The surface that the binder covers combines strands, loops and helices. Small and nonpolar side chains make up one part of it, while an aspartate, a lysine, a glutamine, a tyrosine and a histidine offer charge, hydrogen bonds or an aromatic face elsewhere. It belongs to a thiol-disulfide oxidoreductase from Gammaproteobacteria, possibly a single domain of the full protein. Enzymes of this kind make, break or exchange disulfide bonds. The binder was a nanobody, a single antibody domain that usually meets its target through three loops, CDR1, CDR2 and CDR3. Both the structures and the effects of the replacements were computed by a prediction model, not measured in the laboratory.

Target sequence: MMKRLTVLYNDQCPVCSFEIEHYRALCVNRGIDLEFEKISEKGPMLQSAGLSVTDAKKRLHVRTIDGQVKVGVDAFLALWAQMPIYRSLGRLVAVPGIYHLAVVMYNQVLAPLLFWWDKRRLQCEETASR

Starting nanobody: QVQLVESGGGLVQAGGSLRLSCAASGATSSLHSITWFRQAPGKEREFVAAVNLYTGTTTYLPSVKGRFTISRDNAKNTVYLQMSSLKPEDTAVYYCGGATYPGPSSYDDYDYWGQGTQVTVSS

This is the structural model for those sequences.
Amino acid sequence: MMKRLTVLYNDQCPVCSFEIEHYRALCVNRGIDLEFEKISEKGPMLQSAGLSVTDAKKRLHVRTIDGQVKVGVDAFLALWAQMPIYRSLGRLVAVPGIYHLAVVMYNQVLAPLLFWWDKRRLQCEETASR
Amino acid sequence: QVQLVESGGGLVQAGGSLRLSCAASGATSSLHSITWFRQAPGKEREFVAAVNLYTGTTTYLPSVKGRFTISRDNAKNTVYLQMSSLKPEDTAVYYCGGATYPGPSSYDDYDYWGQGTQVTVSS
């Protein structure tokens, strides 16, 4: 019986990891039982959702307590609903005008830029290590 | 205040098809998503399919993906679940749940529920 929301995140991306580690620390401090799965470990959520590593890195994915996989802004909204500190932020982002803007900005700007930056950064680090 | 009414259930042979309807009435502009759940006797409620009414994004339980299709009739405020290639394990009471928040994280985040419609798939 699944009772926990699972967050699938890009652990190799410093920006993505920093944000998610912040949420993990808050969950430990407040006793909130969420599961965090690293894409690099190719764990159960990645496999059961049928996601490639590349597709999983493009946007945040969350499996809700009822087993639904949410992507992008809806994934953040589901995650924020689990944390009392962020619940108000989630409700603000859910306002129809704000929600529409958030979806456009995340899907068309932020997620592609972070994906591209992460890809370029890893290539640069590989070159520098030689 | 939103009211949800399911319809279209019944008895069908394995391999057959049914289309369930979830008709929404009242203050329906407040709904961001409609989700189908099902519950077989003695089992917990199980997510089946969802549609985000604002973006049109759909999601499915893996075991029904490719067999079930969720869709919306914008003019009638009705969400449909087209069920094809039905199996005896699909036998359950099917419920539609409505959420005013686009990211419900659990069953408790759904604000409105229908009464349910029985689907029975005989072998």
């Amino acid at each position: 019986m699944m009772k926990r929301l699972t967050v699938l995140y890009n652990d190799q991306c410093p920006v993505c990891s920093f944000e998610i580690e912040h949420y993990r620390a808050l969950c430990v401090n407040r006793g909130i039982d969420l599961e965090f799965e690293k894409i690099s470990e190719k764990g159960p959520m990645l496999q059961s959702a049928g996601l490639s590593v590349t597709d999983a890195k493009k946007r945040l994915h969350v499996r809700t307590i009822d087993g639904q996989v949410k992507v992008g802004v809806d994934a953040f909204l589901a995650l924020w609903a689990q944390m009392p500190i962020y619940r108000s932020l989630g409700r603000l982002v859910a306002v129809p005008g704000i929600y529409h803007l958030a979806v456009v900005m995340y899907n068309q700007v932020l997620a592609p830029l972070l994906f591209w930056w992460d890809k370029r950064r890893l290539q640069c680090e590989e070159t520098a290590s030689r | 205040q939103v009211q949800l009414v399911e319809s279209g259930g019944g008895l069908v042979q394995a391999g057959g098809s049914l289309r369930l309807s979830c008709a929404a009435s009242g203050a329906t502009s407040s709904l961001h998503s409609i989700t189908w759940f099902r519950q077989a006797p003695g089992k917990e409620r199980e997510f089946v399919a969802a549609v985000n009414l604002y973006t049109g994004t759909t999601t499915y339980l893996p075991s029904v993906k490719g067999r079930f299709t969720i869709s919306r009739d914008n003019a009638k405020n009705t969400v449909y679940l087209q069920m094809s290639s039905l199996k005896p394990e699909d036998t359950a009471v099917y419920y539609c749940g409505g959420a005013t928040y686009p990211g419900p994280s659990s069953y408790d985040d759904y604000d409105y529920w229908g009464q349910g419609t029985q689907v029975t798939v005989s072998s």

Residues were counted straight along each chain, not by an antibody numbering scheme. In the starting model, CDR3 of the binder supplied much of the contact. Its Y101 lay against L77, A81, G90 and A94 of the target, and its side chain also hydrogen-bonded to the backbone of L77. Nearby, the binder's S105 paired backbone to backbone with the target's I65, S106 rested on I65, and Y107 lay against D66. From CDR2, N52 hydrogen-bonded to the target's D74 and Y99, while Y54 and T55 packed against Y99. CDR1 contributed H32, also against Y99. This nanobody was the first parent sequence.

The first round tested T55L/Y107N, one replacement in CDR2 and one in CDR3, and predicted affinity fell. L55 kept the contact with the target's Y99 and added V103, but N107 all but lost the contact that Y107 had made with D66. Binder residues P104 and S105 also gave up their packing on K70 and Q82. The likely reason is that the smaller asparagine could not replace the broad tyrosine ring, though the two changes were not tested apart. The parent sequence was kept.

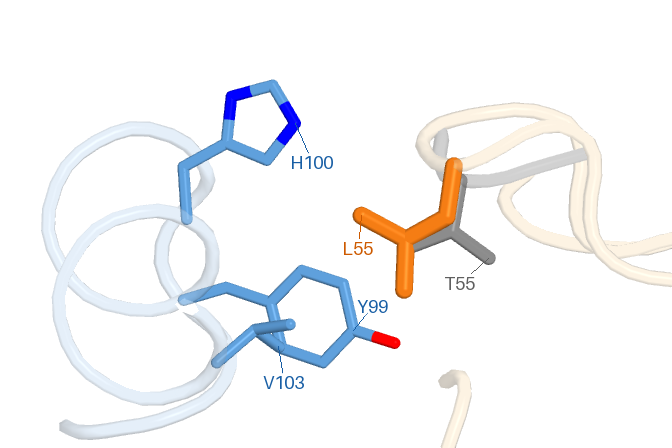
T55L in the binder, with the old side chain in gray, the new one in orange and the target's Y99, H100 and V103 in blue. In every panel, a dashed line is a polar contact in that particular model; only those that persist from model to model count as bonds in the text.

The second round placed three replacements in CDR3, Y101H/S105N/S106E. The variant was predicted to bind far worse, and the model no longer placed the loop with confidence. In the parent, Y101 packed among L77, A81, G90 and A94, S105 paired with the backbone of I65, and S106 touched I65. Histidine is smaller and more polar than tyrosine, which probably suited the nonpolar surroundings of position 101 less well. The shares of the other two changes remained unknown, and the parent sequence stayed in place.

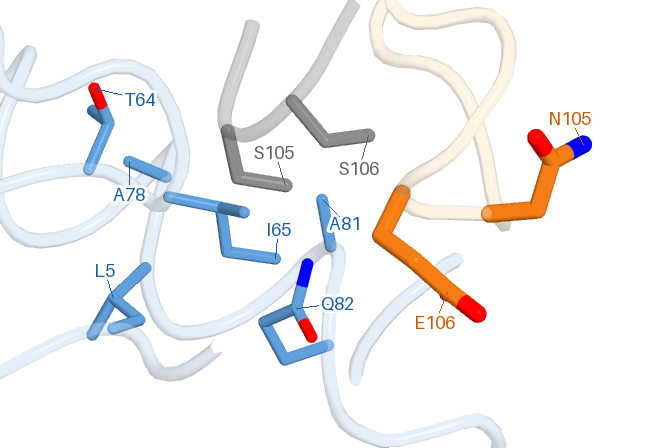
S105N and S106E, laid onto the earlier design's pose, near the target's L5, T64, I65, A78, A81 and Q82.

Round three combined Y101E with G103Y, again in CDR3, and predicted affinity dropped sharply. No reliable arrangement of the altered residues against the target emerged. Y101 had occupied a largely nonpolar site, whereas G103, which has no side chain, had only grazed K70, D74, L77 and A78. A negative charge at 101 would be expected to fit poorly beside leucine and alanine, but the added bulk at 103 may have contributed too. The next round returned to the same parent.

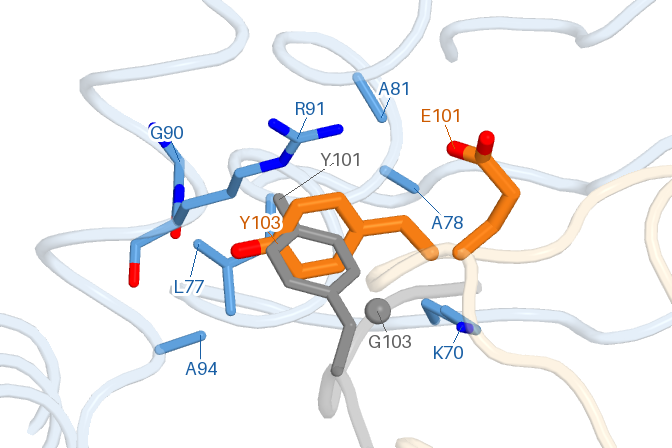
Y101E and G103Y beside the target's K70, L77, A78, A81, G90, R91 and A94.

In the fourth round the pair was Y101F/Y107W, which kept an aromatic ring at both CDR3 positions. It was predicted to bind far worse, without a trustworthy pose. Phenylalanine can still pack against L77, A81 and A94 but lacks the hydroxyl group with which Y101 had bonded to the backbone of L77. Tryptophan put a larger ring system where Y107 had met D66. The contacts do not settle which replacement did the harm, and neither was adopted.

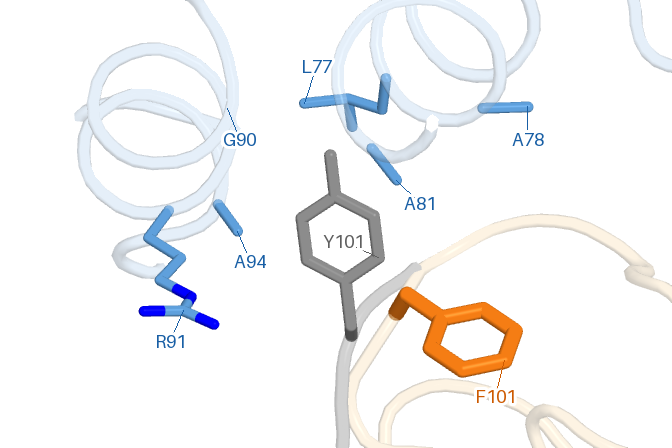
Y101F, laid onto the earlier design's pose, facing the target's L77, A78, A81, G90, R91 and A94.

Round five tried A50V in CDR2 together with Y101V in CDR3, and the predicted affinity was again far lower. The parent's A50 had made only slight contact with the target's Q68, while Y101 was one of its most extensively engaged residues. The variant's contacts could not be assigned with any assurance. Valine is nonpolar, as the site around L77 and A81 would seem to favor, but it is much smaller than tyrosine and probably filled that site poorly. The parent sequence did not change.

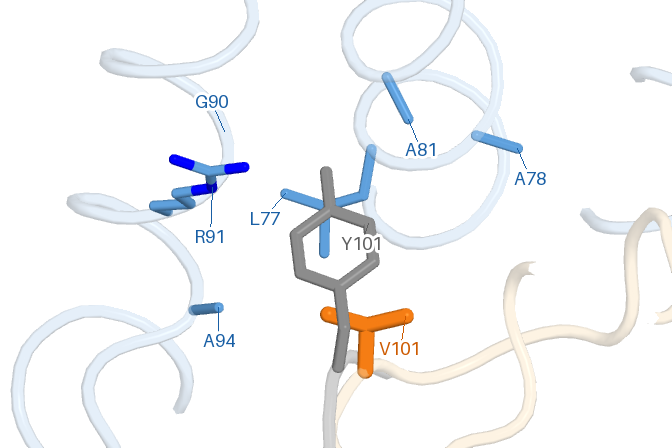
Y101V, laid onto the earlier design's pose, with the target's L77, A78, A81, G90, R91 and A94.

The sixth round introduced two arginines into CDR3, Y101R/Y107R. Here too the variant was predicted to bind far worse, and its placement was uncertain. An arginine at 107 might have been attracted to the negatively charged D66, so charge alone gives no clear objection there. At 101, however, the positive charge replaced a ring that had packed on L77, A81, G90 and A94, which offers a plausible reason for the loss. Both tyrosines were retained.

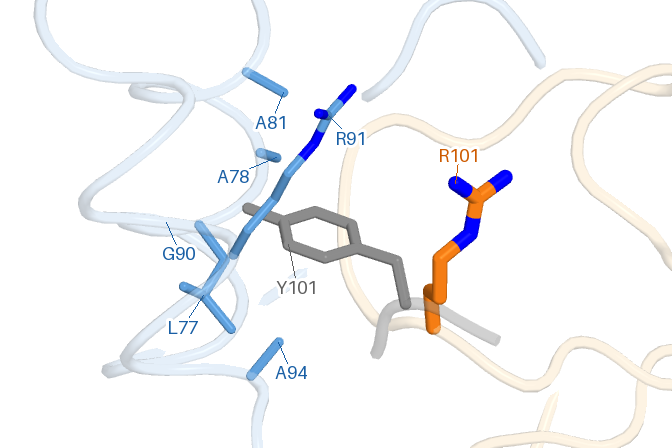
Y101R next to the target's L77, A78, A81, G90, R91 and A94.

Round seven moved to CDR2 with N52D/T59M, and predicted affinity fell steeply. N52 had hydrogen-bonded to the target's D74 and Y99, and T59 had lightly touched Q68 and V69. Neither new side chain was positioned dependably. Aspartate at 52 would face D74 with a charge of the same sign, so repulsion is a likely contributor, although the effect of T59M was not separated. Work continued from the unchanged parent.

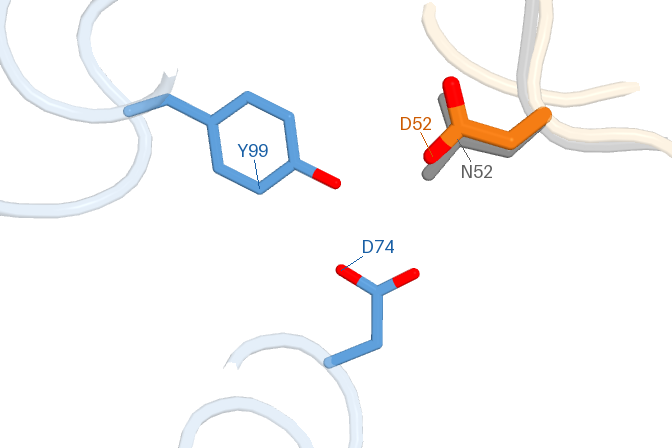
N52D, laid onto the earlier design's pose, with the target's D74 and Y99.

The eighth round joined T55V in CDR2 to Y101F/P104A in CDR3, and the variant was predicted to bind better. F101 lost the hydrogen bond to the backbone of L77 but still packed on L77, A81 and A94, with R91 taking the place of G90. The backbone of A104 now hydrogen-bonded to K70, where P104 had only packed. S105 paired with the backbone of D66 and packed on T64, though it gave up Q82, and V55 touched Y99 less than T55 had. Perhaps the nonpolar ring mattered more at 101 than the hydroxyl group, but the gain belongs to the set of three. All three replacements entered the parent sequence.

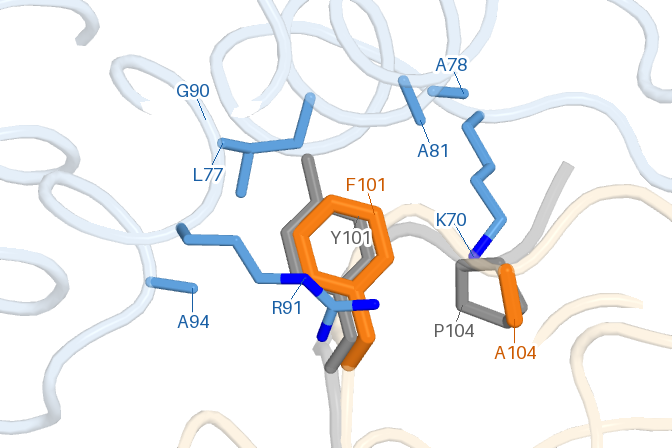
Y101F and P104A beside the target's K70, L77, A78, A81, G90, R91 and A94.

Round nine built on that parent with T35N in CDR1 and N52Q in CDR2, and predicted affinity rose. T35 had made no steady contact with the target, whereas N35 hydrogen-bonded to Q68. Q52 kept a hydrogen bond to D74, added one to the backbone of V71, and packed on K70, V71 and D74, while the bond to Y99 was lost. Glutamine is longer than asparagine but equally uncharged, which may explain its wider reach. Elsewhere, H32 gained a hydrogen bond to D74 and Y54 gained one to H100, while F37 lost its packing on D66. Both replacements were carried forward together.

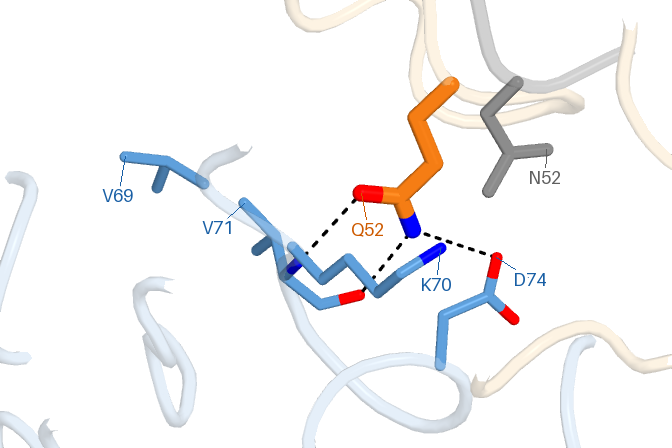
N52Q beside the target's V69, K70, V71 and D74, with the old binder laid onto the new pose.

In round ten, F101Q/P102R/Y110F altered three CDR3 positions, and the variant was predicted to bind far worse. F101 had packed on L77, A81 and A94. P102 had lain against L77 and Y99 while its backbone hydrogen-bonded to K70, and Y110 had only brushed D66 and Q68. The model gave no dependable new contacts. Exchanging a nonpolar ring for polar glutamine probably weakened the fit at 101, with the other two changes left unresolved. The parent from round nine remained.

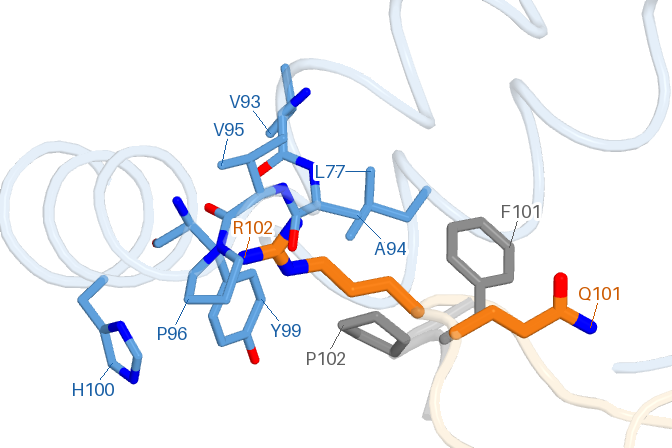
F101Q and P102R, laid onto the earlier design's pose, near the target's L77, V93, A94, V95, P96, Y99 and H100.

Round eleven paired T57V in CDR2 with Y110K in CDR3, and predicted affinity fell by a large margin. T57 had packed on V71, and Y110 had made light contact with D66 and Q68. Valine is close to threonine in size and should tolerate a nonpolar neighbor, while lysine might have been drawn to D66. The parent's contacts therefore do not explain the size of the loss, and the modelled pose was too uncertain to help. Neither change was kept.

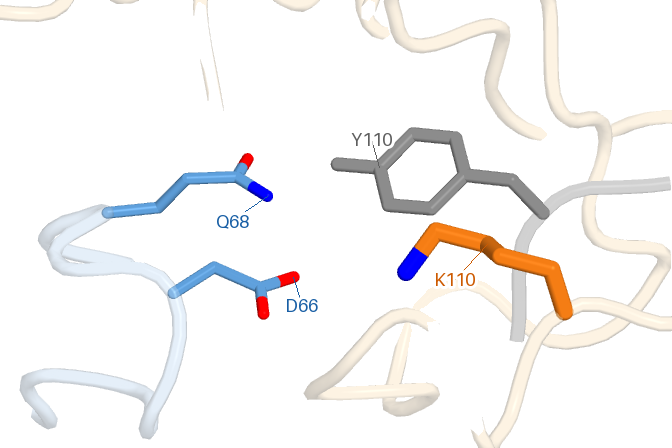
Y110K with the target's D66 and Q68.

The twelfth round put tyrosines at two CDR3 positions, G103Y/S106Y. The variant was predicted to bind far worse, its position on the target no longer secure. G103 had sat lightly near K70, D74, L77 and A78, and S106 had packed on I65. Two large rings in place of two of the smallest residues probably caused crowding, though either one might have been enough. The glycine and serine stayed.

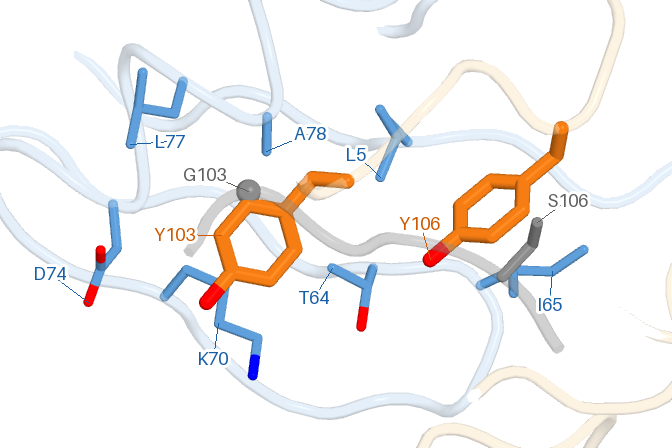
G103Y and S106Y around the target's L5, T64, I65, K70, D74, L77 and A78.

Round thirteen tested A50Y in CDR2 with A104V/S106F in CDR3, and again the predicted affinity was much lower. A50 had packed on Q68, A104 had lightly met T64 and K70, and S106 had rested on I65. Each replacement was larger than the residue it displaced, so crowding is the simplest inference, but the model did not show where the new side chains would settle. The parent sequence was unchanged.

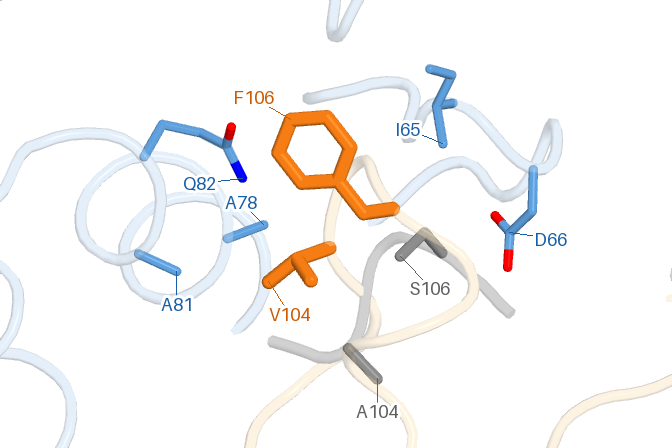
A104V and S106F near the target's I65, D66, A78, A81 and Q82.

The fourteenth round combined A50E, G103D and Y110F, and the variant was predicted to bind far worse. The parent had A50 against Q68, G103 just touching K70, D74, L77 and A78, and Y110 near D66 and Q68. An aspartate at 103 would bring negative charge close to D74, a probable source of repulsion, but the share of each change could not be told from an unreliable pose. All three were set aside.

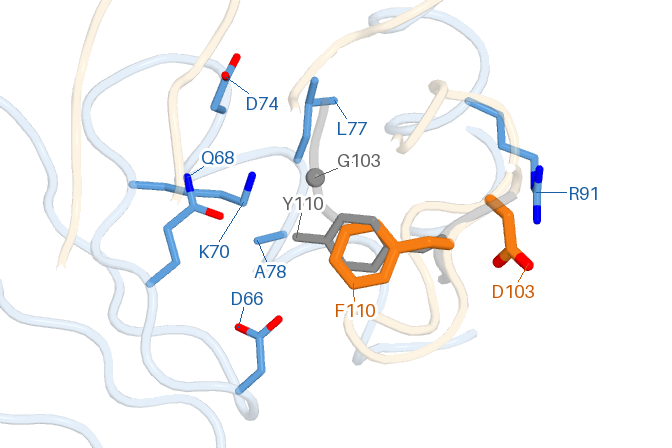
G103D and Y110F, laid onto the earlier design's pose, with the target's D66, Q68, K70, D74, L77, A78 and R91.

Round fifteen changed three CDR3 residues, G103R/A104S/S106T, and predicted affinity fell heavily. The serine and threonine were modest changes at positions that had met T64 and K70, and I65, respectively. Arginine was much the largest addition, so crowding where G103 had skirted K70, D74, L77 and A78 is the likelier cause. No confident contacts remained to test that idea, and the parent sequence was kept.

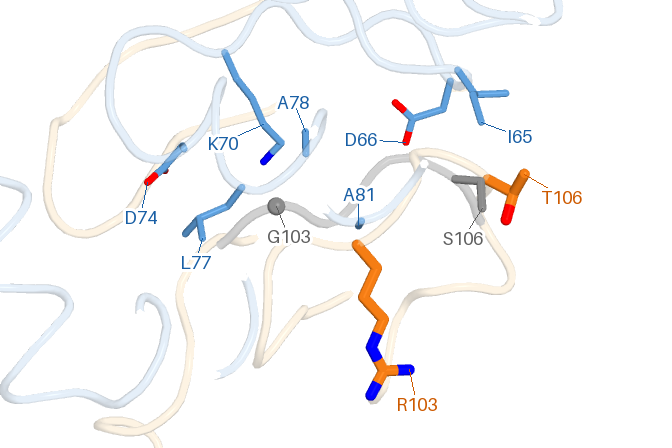
G103R and S106T, laid onto the earlier design's pose, near the target's I65, D66, K70, D74, L77, A78 and A81.

Round sixteen brought together G103K and S105M, both in CDR3, and the variant was predicted to bind far worse. S105 had packed on T64 and paired through its backbone with I65 and D66. Two long side chains in place of glycine and serine may have disturbed this close approach, although the model gave no firm pose from which to judge. The parent sequence again stood.

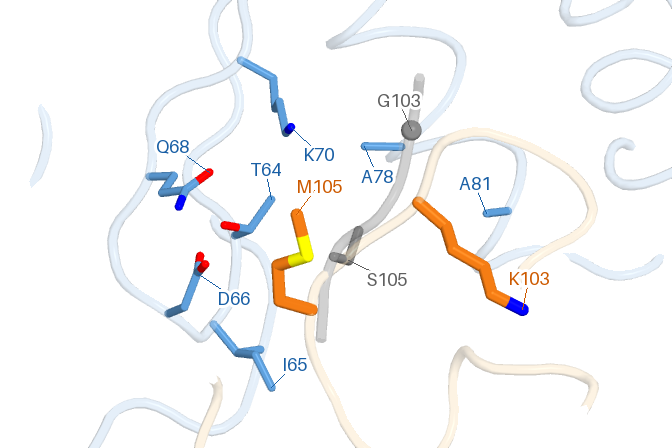
G103K and S105M beside the target's T64, I65, D66, Q68, K70, A78 and A81.

The best design overall was therefore the parent from round nine, which carried T35N, N52Q, T55V, Y101F and P104A and was predicted to bind far better than the starting nanobody.

Final nanobody: QVQLVESGGGLVQAGGSLRLSCAASGATSSLHSINWFRQAPGKEREFVAAVQLYVGTTTYLPSVKGRFTISRDNAKNTVYLQMSSLKPEDTAVYYCGGATFPGASSYDDYDYWGQGTQVTVSS

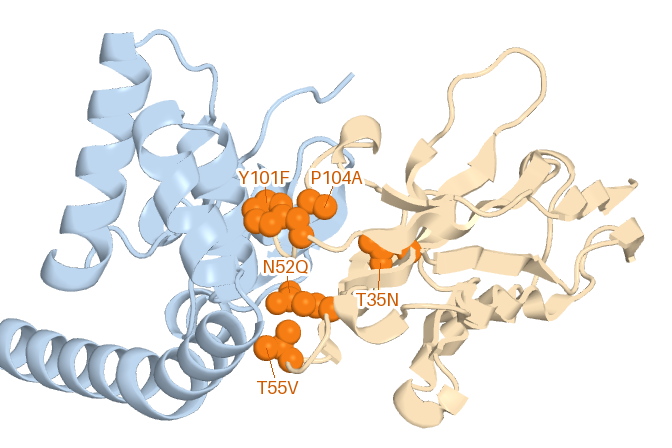
The whole final complex, with the target in pale blue, the binder in pale orange and the side chains that differ from the start as orange spheres.

Taken together, the predictions favor a binder that sets a large, mainly nonpolar aromatic residue at 101 against the target's L77, A81 and A94. Tyrosine and phenylalanine both served there, whereas histidine, glutamate, valine, arginine and glutamine appeared only in variants predicted to be far worse. At 52 the favored side chain was uncharged and able to hydrogen-bond, with glutamine reaching D74 and the backbone of V71; aspartate is best avoided beside D74. Asparagine at 35 added a hydrogen bond to Q68, and Y54 served Y99 and H100.

The stretch from 103 to 106 seems to call for small residues. Glycine at 103, alanine at 104 and serine at 105 and 106 let the loop lie close to T64, I65, D66 and K70, and every larger residue tried at these positions came in a variant with much lower predicted affinity. Alanine at 50 and tyrosine at 107 and 110 are also the safer choices, though the reasons are less clear. Because every round changed more than one residue, these remain preferences drawn from combinations, not proven effects of single side chains.